The starting design is a 70-residue minibinder with two helices, set against a helical surface of CheZ, a protein phosphatase of bacterial chemotaxis.

Target sequence: MASANQATQLEAARALVEALEKNDEIAAEEQLTILAKAQESHLFKEVGKLTRELHDSLNNFNLDAKLVDLTQNNMPNTRERLNYVITTTEEAAHKTLGYIDNTLPLAQELRNTAEKIDESWHRFRKKEMNADEFRLLVKEIEEYLPTVKQHADQVHHNLSEMMLAQGFQDLTGQVIRQVISLVEEVEDSLVQLVKVAGKPKQSPNKKEIDPIKAEGPQINAQDNPNVVNNQDDVDDLLSSLGF

Starting binder: LKEILEELVELLEQSIKIYKIHKNRPEEIKKKIGNKGGKARKILEKKIKKYQKEIDFLEYLKDAVEEILQ

The predicted pose of the binder on its target:
């Protein structure tokens, strides 16, 4: 009875009540999505228990044709795309962290040199610097300016390479959504199997669950600009850079 | 049916692996910038939490499919 999923459902239900009391439609819709996902997962487990009980008594019907199509077409294609995404993601993560490791010291070196020059410049402004000290300051500045240009070019190159390495993130989300869709198709097939086996007299009106589960929670919440706060643009930039 | 569910578990495992790689990246960057990151640190923490929620959901689905396989 008490499971981690039931505790999560209770927290989401409480948050939904709070959101509705505040007329926060965005927060309310978020909590409804959490509850729908939790109910989908719970239903999948219940169907599994019943399916094992009914294994010997069920005959293949049109359900096998759908399962064959999943096995022959949809799942192998999704597996191939996942393997590509895994390899590409591992390579991108390695490159991105490597460029960050190369870039952070450049920024620290520039800051340290600028502090030294600023201290010397402050002494010059106070007329605390003799001619020999001033010649040294000029030499330091003459070396600093080319160094700044070189480090800025290297930072720009490293940032460009990090952006190139992250070009596959749109594919990652698409492929994982395909996996979730496959789970939903299997769940729907198993639910229909249980309904056929569990009801000697079938009522025809049973379509309401599938359209809501298949379309409502994930795409609309992500595409709704009113749900997005002002920080999402920064999150998108960091994701592009591999963060 | 059994073969389909086994393949679905493998697809979910691969999906979890991908999101773990995505979560590890902001975690490593957060270590590298330390406490000095300010706003960047908060953005990384938000992203880590987002990926962890997706991982938790996929692991729950995987556990459900594995229970059917028994």
């Amino acid at each position: 009875m008490a499971s981690a999923n039931q505790a999560t459902q209770l927290e989401a239900a409480r948050a939904l009540v709070e959101a509705l009391e505040k007329n926060d439609e965005i927060a309310a819709e978020e909590q409804l999505t959490i509850l729908a996902k939790a109910q989908e997962s719970h239903l999948f487990k219940e169907v599994g228990k019943l399916t094992r009980e009914l294994h010997d008594s069920l005959n293949n019907f049109n359900l096998d044709a759908k399962l064959v199509d999943l096995t022959q077409n949809n799942m192998p294609n999704t597996r191939e795309r996942l393997n590509y995404v895994i390899t590409t993601t591992e390579e991108a993560a390695h490159k991105t962290l490597g460029y960050i490791d190369n870039t952070l010291p450049l920024a620290q070196e520039l800051r340290n040199t600028a502090e030294k020059i600023d201290e010397s410049w402050h002494r010059f402004r106070k007329k605390e610097m003799n001619a020999d000290e001033f010649r040294l300051l000029v030499k330091e500045i003459e070396e600093y300016l080319p160094t700044v240009k070189q480090h800025a070019d290297q930072v720009h190159h490293n940032l460009s390479e990090m952006m190139l390495a992250q070009g596959f993130q749109d594919l990652t989300g698409q492929v994982i959504r395909q996996v979730i869709s496959l789970v939903e198709e299997v769940e729907d097939s198993l639910v229909q199997l249980v309904k056929v086996a569990g009801k000697p007299k079938q009522s025809p009106n049973k379509k309401e669950i599938d359209p809501i589960k298949a379309e409502g929670p994930q795409i609309n919440a992500q595409d709704n600009p009113n749900v997005v706060n002002n920080q999402d643009d920064v999150d998108d930039l960091l994701s592009s850079l591999g963060f | 049916l059994k073969e389909i569910l086994e393949e679905l578990v493998e697809l979910l495992e691969q999906s979890i692996k991908i999101y773990k790689i995505h979560k590890n990246r902001p975690e490593e960057i957060k270590k590298k910038i330390g406490n000095k990151g300010g706003k960047a640190r908060k953005i990384l923490e938000k992203k880590i939490k987002k990926y962890q929620k997706e991982i938790d959901f996929l692991e729950y689905l995987k556990d459900a499919v594995e229970e059917i396989l028994q």

Helix 1 makes nearly all the contacts. Near its beginning, I4, L8, L11 and L12 cover a largely hydrophobic patch that includes target M75, L82, V179, V183 and V186. Further along, S15, I18 and Y19 gather around target I176, and the far end reaches target L97 and I100. Salt bridges line the edge: binder E7 and E10 with target R79, K17 with target E90, and K32 with target D101. From helix 2, binder L58 rests on target I176 and I180.

All the structures here are models, and every binding outcome is a prediction drawn from them, not a measurement. Each new design is compared with the working design, the best one so far.

## Design 1: L58Y

L58Y is predicted to impair binding. The binder's leucine lies against target I176 and I180, and with tyrosine there the model finds no reliable pose. A larger, stiffer ring with a polar tip may fit poorly against these two isoleucines. The starting design remains the working design.

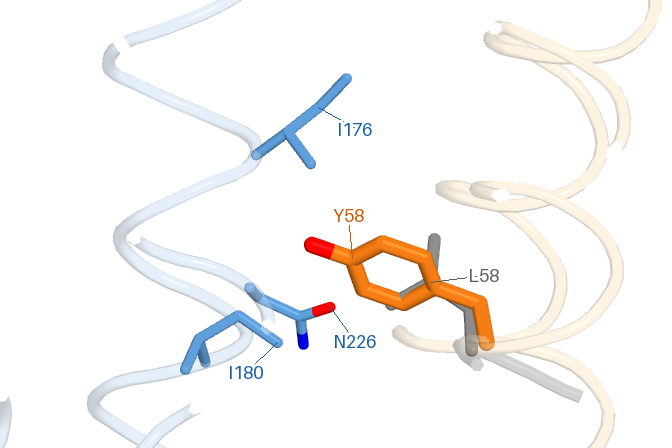
L58Y near target I176, I180 and N226, with the old side chain in gray, the new one in orange and target residues in blue. Dashes in these pictures mark polar contacts in a single prediction; the discussion ignores those that don't recur across predictions.

## Design 2: S15L

With S15L, the design is expected to be a much weaker binder. Serine 15 sits against target I176 in the middle of helix 1, and the leucine version cannot be placed with confidence. A hydrophobic neighbor might seem to invite leucine, but there is probably too little room for it. Serine stays.

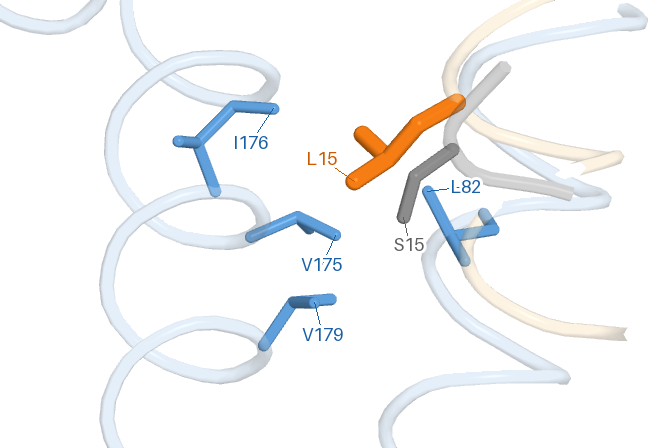
S15L with target L82, V175, I176 and V179.

## Design 3: L11E+S15A

L11E+S15A is predicted to bind far worse. Binder L11 nestles among target M75, T78, R79, L82 and V179, while S15 touches I176, and the edited binder has no dependable pose. Burying a glutamate among mostly nonpolar groups is the likelier problem, even with an arginine nearby, though the alanine's share cannot be separated out. Neither edit is kept.

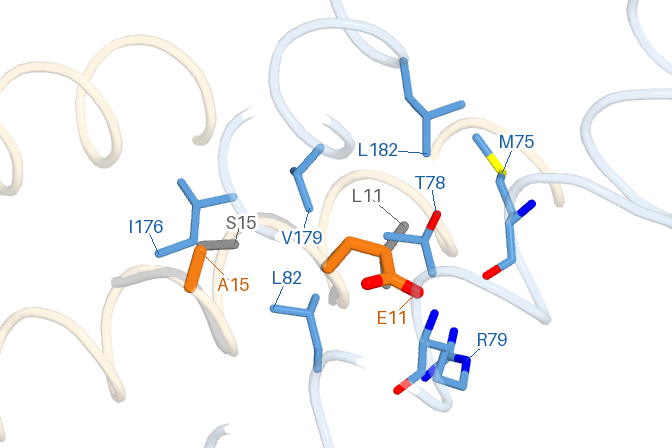
L11E+S15A laid onto the earlier design's pose, with target residues including M75, R79, L82, I176 and V179.

## Design 4: H22Q+E27K

H22Q+E27K is predicted to improve binding. Histidine 22 rests on target T89, whereas glutamine only brushes T89, Q169 and T172, and the binder shifts its pose. Position 27, also in helix 1, has no lasting target contact as either glutamate or lysine.

A flexible amide may suit this polar pocket, and the charge reversal could act indirectly, but the contacts do not reveal which edit matters. Both go into the working design.

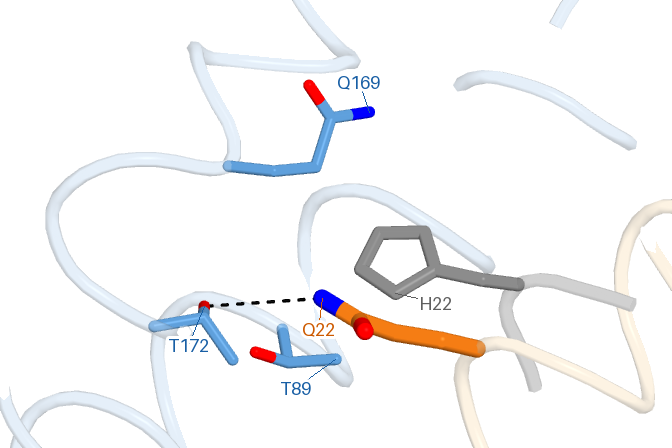
H22Q with target T89, Q169 and T172.

## Design 5: K32H+F57L

The pair K32H+F57L is predicted to impair binding severely. At the end of helix 1, histidine gives up the lysine's salt bridge to target D101 and lies against I100 and L104 instead. On helix 2, F57 touches target I180 in the working design, but the smaller leucine loses that contact. The pose also moves. Either loss could contribute, and both edits are dropped.

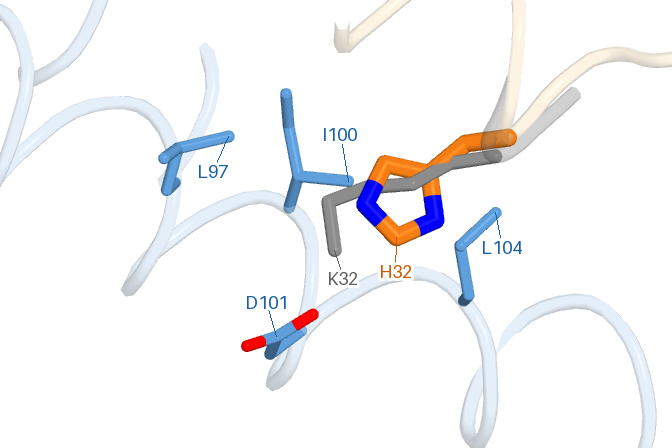
K32H with target L97, I100, D101 and L104.

## Design 6: I43N

I43N leaves predicted binding about the same. This helix 2 isoleucine only grazes target S239, and asparagine makes no persistent contact. With so little interface at stake, a polar replacement seems to matter little. The working design keeps I43.

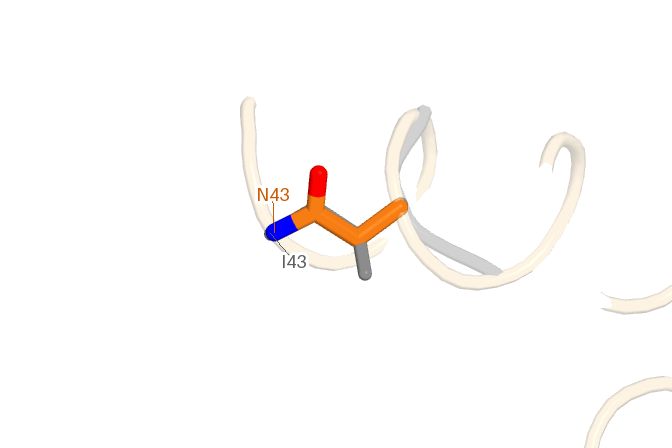
I43N, with the old binder laid onto the new pose and no target residue close enough to draw.

## Design 7: E54Y

The E54Y design is expected to be a far weaker binder. Glutamate 54, on helix 2, has no steady contact with the target, yet tyrosine leaves the complex without a reliable pose. The contacts do not explain this result, and the edit is set aside.

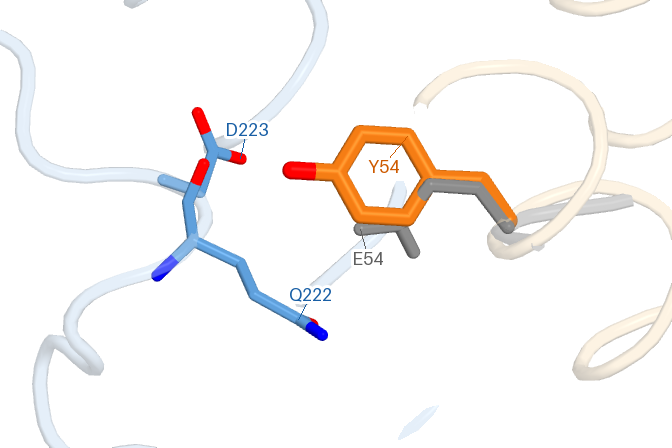
E54Y laid onto the earlier design's pose, with target Q222 and D223.

## Design 8: L12M+F57I

L12M+F57I is predicted to bind much worse. Binder L12 spans target V179 and V183, but methionine keeps only V183. Isoleucine at 57 loses target I180, just as leucine did. Elsewhere, binder L11 no longer packs against target M75, nor K32 against D101.

Both replacements are hydrophobic, which suggests that shape and reach matter as well as greasiness, although the blame cannot be divided. Neither is carried forward.

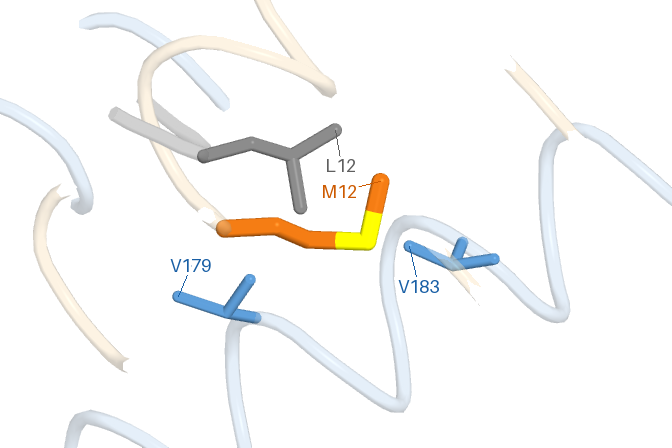
L12M with target V179 and V183.

## Design 9: L8N

L8N is predicted to impair binding sharply. Binder L8 sits in a wholly nonpolar cluster of target M75, L182, V183 and V186, and the asparagine version yields no trustworthy pose. An amide would have to shed water here with no side chain to hydrogen bond to, a likely reason for the loss. L8 is retained.

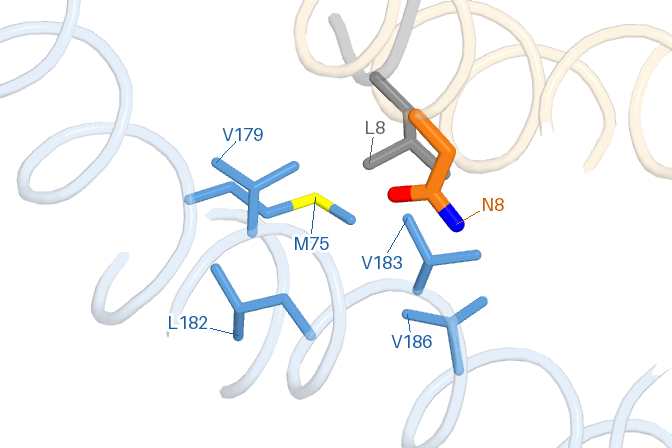
L8N with target M75, V179, L182, V183 and V186.

## Design 10: K32D

With K32D, the binder is predicted to bind worse. The salt bridge to target D101 gives way to two negative charges close together, and the aspartate's contact with target L104 apparently does not compensate. This single edit supports the idea that a positive charge is useful here, in keeping with the earlier histidine design. Lysine stays.

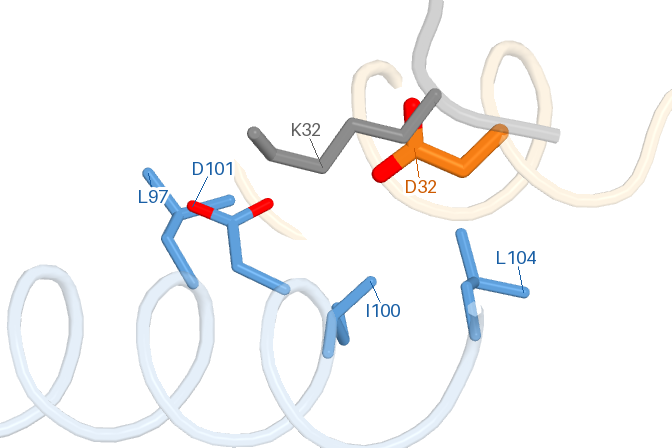
K32D with target L97, I100, D101 and L104.

## Design 11: L12M+E28D

L12M+E28D is expected to make a weaker binder. Methionine again holds target V183 and loses V179, while the shorter aspartate at 28 still touches target L97. The pose shifts.

The repeated loss of V179 hints that branched leucine fits better at 12, but methionine is never tested alone. The milder decline than with L12M+F57I likewise hints at a role for F57. The working design is unchanged.

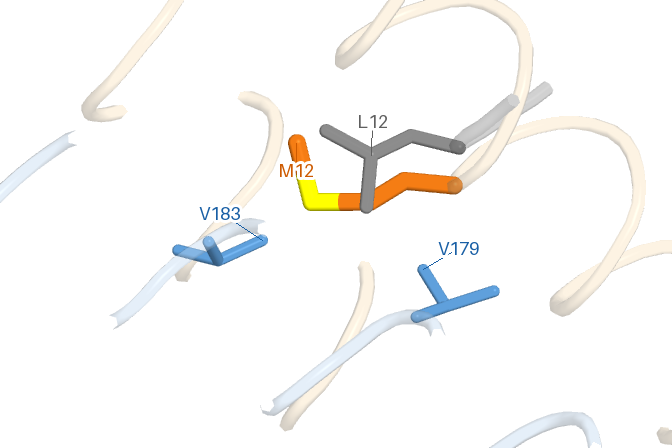
L12M with target V179 and V183.

## Design 12: L1M

L1M is predicted to bind better. In the loop ahead of helix 1, the binder's first leucine touches only target L190. Methionine keeps that contact and also reaches the target's L58, L63 and L67. Its long, flexible side chain seems well suited to this spread of leucines at the end of the interface. M1 joins Q22 and K27 in the working design.

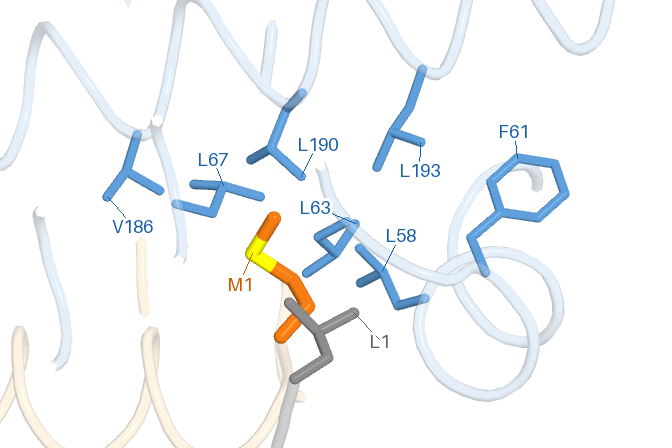
L1M among target residues including L58, L63, L67 and L190.

## Design 13: G37S

Predicted binding is essentially unchanged by G37S. Neither glycine nor serine at this helix 2 position keeps a contact with the target, so the small added side chain appears to have little to do. The edit is not adopted.

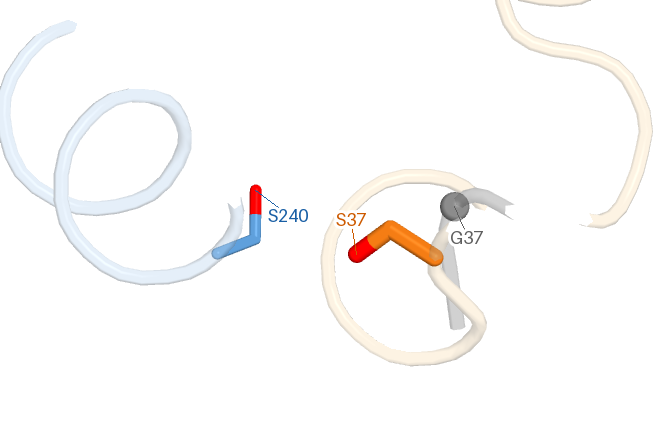
G37S near target S240, with the old binder laid onto the new pose.

## Design 14: E7A+L69I

E7A+L69I is predicted to impair binding. Binder E7 lies against target M75 and forms a salt bridge with R79, while alanine scarcely reaches either. Near the end of helix 2, isoleucine loses the faint contact that L69 makes with target H55. A hydrogen bond that binder Q22 makes to target Q169 in the working design also disappears.

Losing the glutamate's charge and packing is the most plausible cause, though it is not isolated. Both edits are left behind.

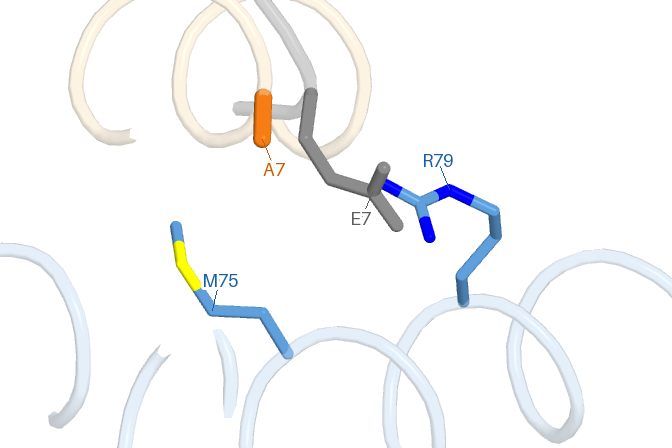
E7A with target M75 and R79.

## Design 15: L11G

L11G is expected to give a much weaker binder. It removes the side chain that fills the space among target M75, R79, L82 and V179, and no convincing pose remains. Glycine probably leaves a cavity and may also loosen the helix. Together with the earlier glutamate design, this points to a need for hydrophobic bulk at 11, and leucine stays.

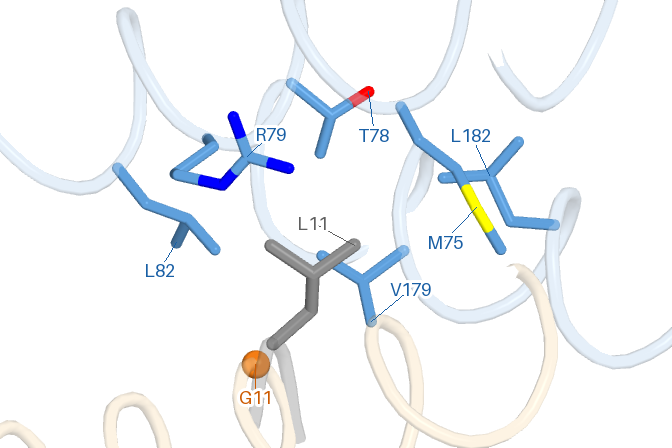
L11G laid onto the earlier design's pose, with target M75, T78, R79, L82, V179 and L182.

## Design 16: Q14M

Q14M is predicted to improve binding. Binder Q14 hydrogen bonds to target N83 and touches I86. Methionine gives up that bond but lies along target R79, L82, N83 and I86. Binder K17 also gains contact with I86, while the bond from Q22 to target Q169 is lost.

Broader packing seems to outweigh the polar bonds, perhaps because hydrogen bonds at an interface edge compete with water. M14 is kept.

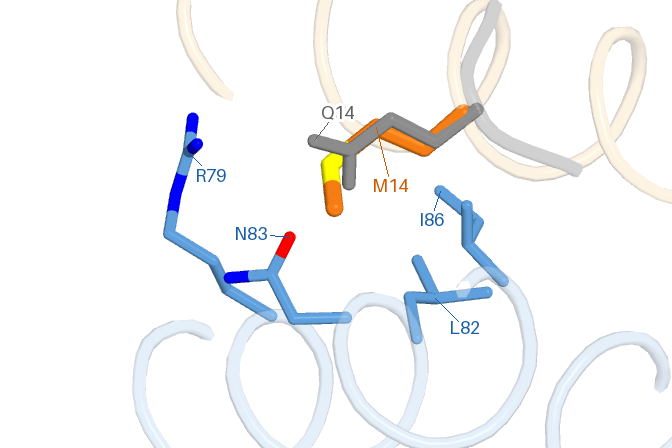
Q14M with target R79, L82, N83 and I86.

## What CheZ wants from a binder

The best design carries L1M+Q14M+H22Q+E27K. It is predicted to bind far better than the starting design, and its interface is modeled with confidence.

Final binder: MKEILEELVELLEMSIKIYKIQKNRPKEIKKKIGNKGGKARKILEKKIKKYQKEIDFLEYLKDAVEEILQ

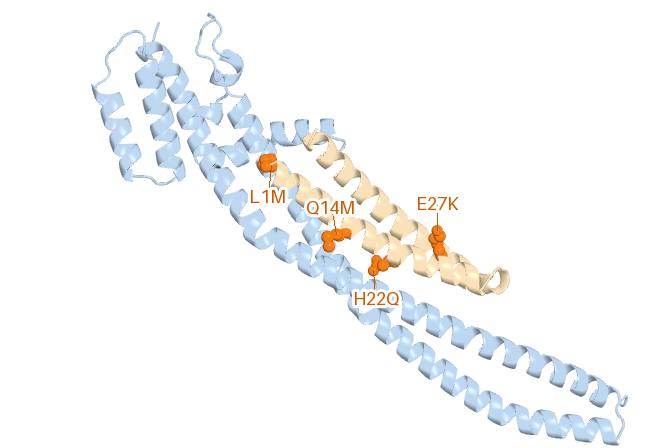
The whole final complex, with the target in pale blue, the binder in pale orange and the side chains that differ from the start as orange spheres.

The predictions favor a hydrophobic stripe along helix 1, with leucines at binder positions 8 and 11 filling the patch around target M75, L82, V179 and V186. Beside them, L12 spans target V179 and V183, and position 15 seems to need a small side chain against I176. Helix 2 supports this core through F57 and L58, near target I180, and L61, on V183.

At the margins, the models favor longer reach: methionine at 1 for the target's leucine cluster, and methionine at 14 along target L82 and I86. They also favor complementary charges, most clearly K32 opposite target D101, and probably E7, alongside E10, opposite R79. Q22 and K27 are supported only as a pair.

The changes to avoid, on these predictions, are polar residues or glycine in the leucine core, extra bulk at 15 or 58, and a negative charge facing target D101. Replacing L12 or F57 looks risky even with another hydrophobic residue. Positions 37 and 43 tolerate the edits tried, but the predicted cost of tyrosine at 54 shows that a position without target contacts is not always free to change.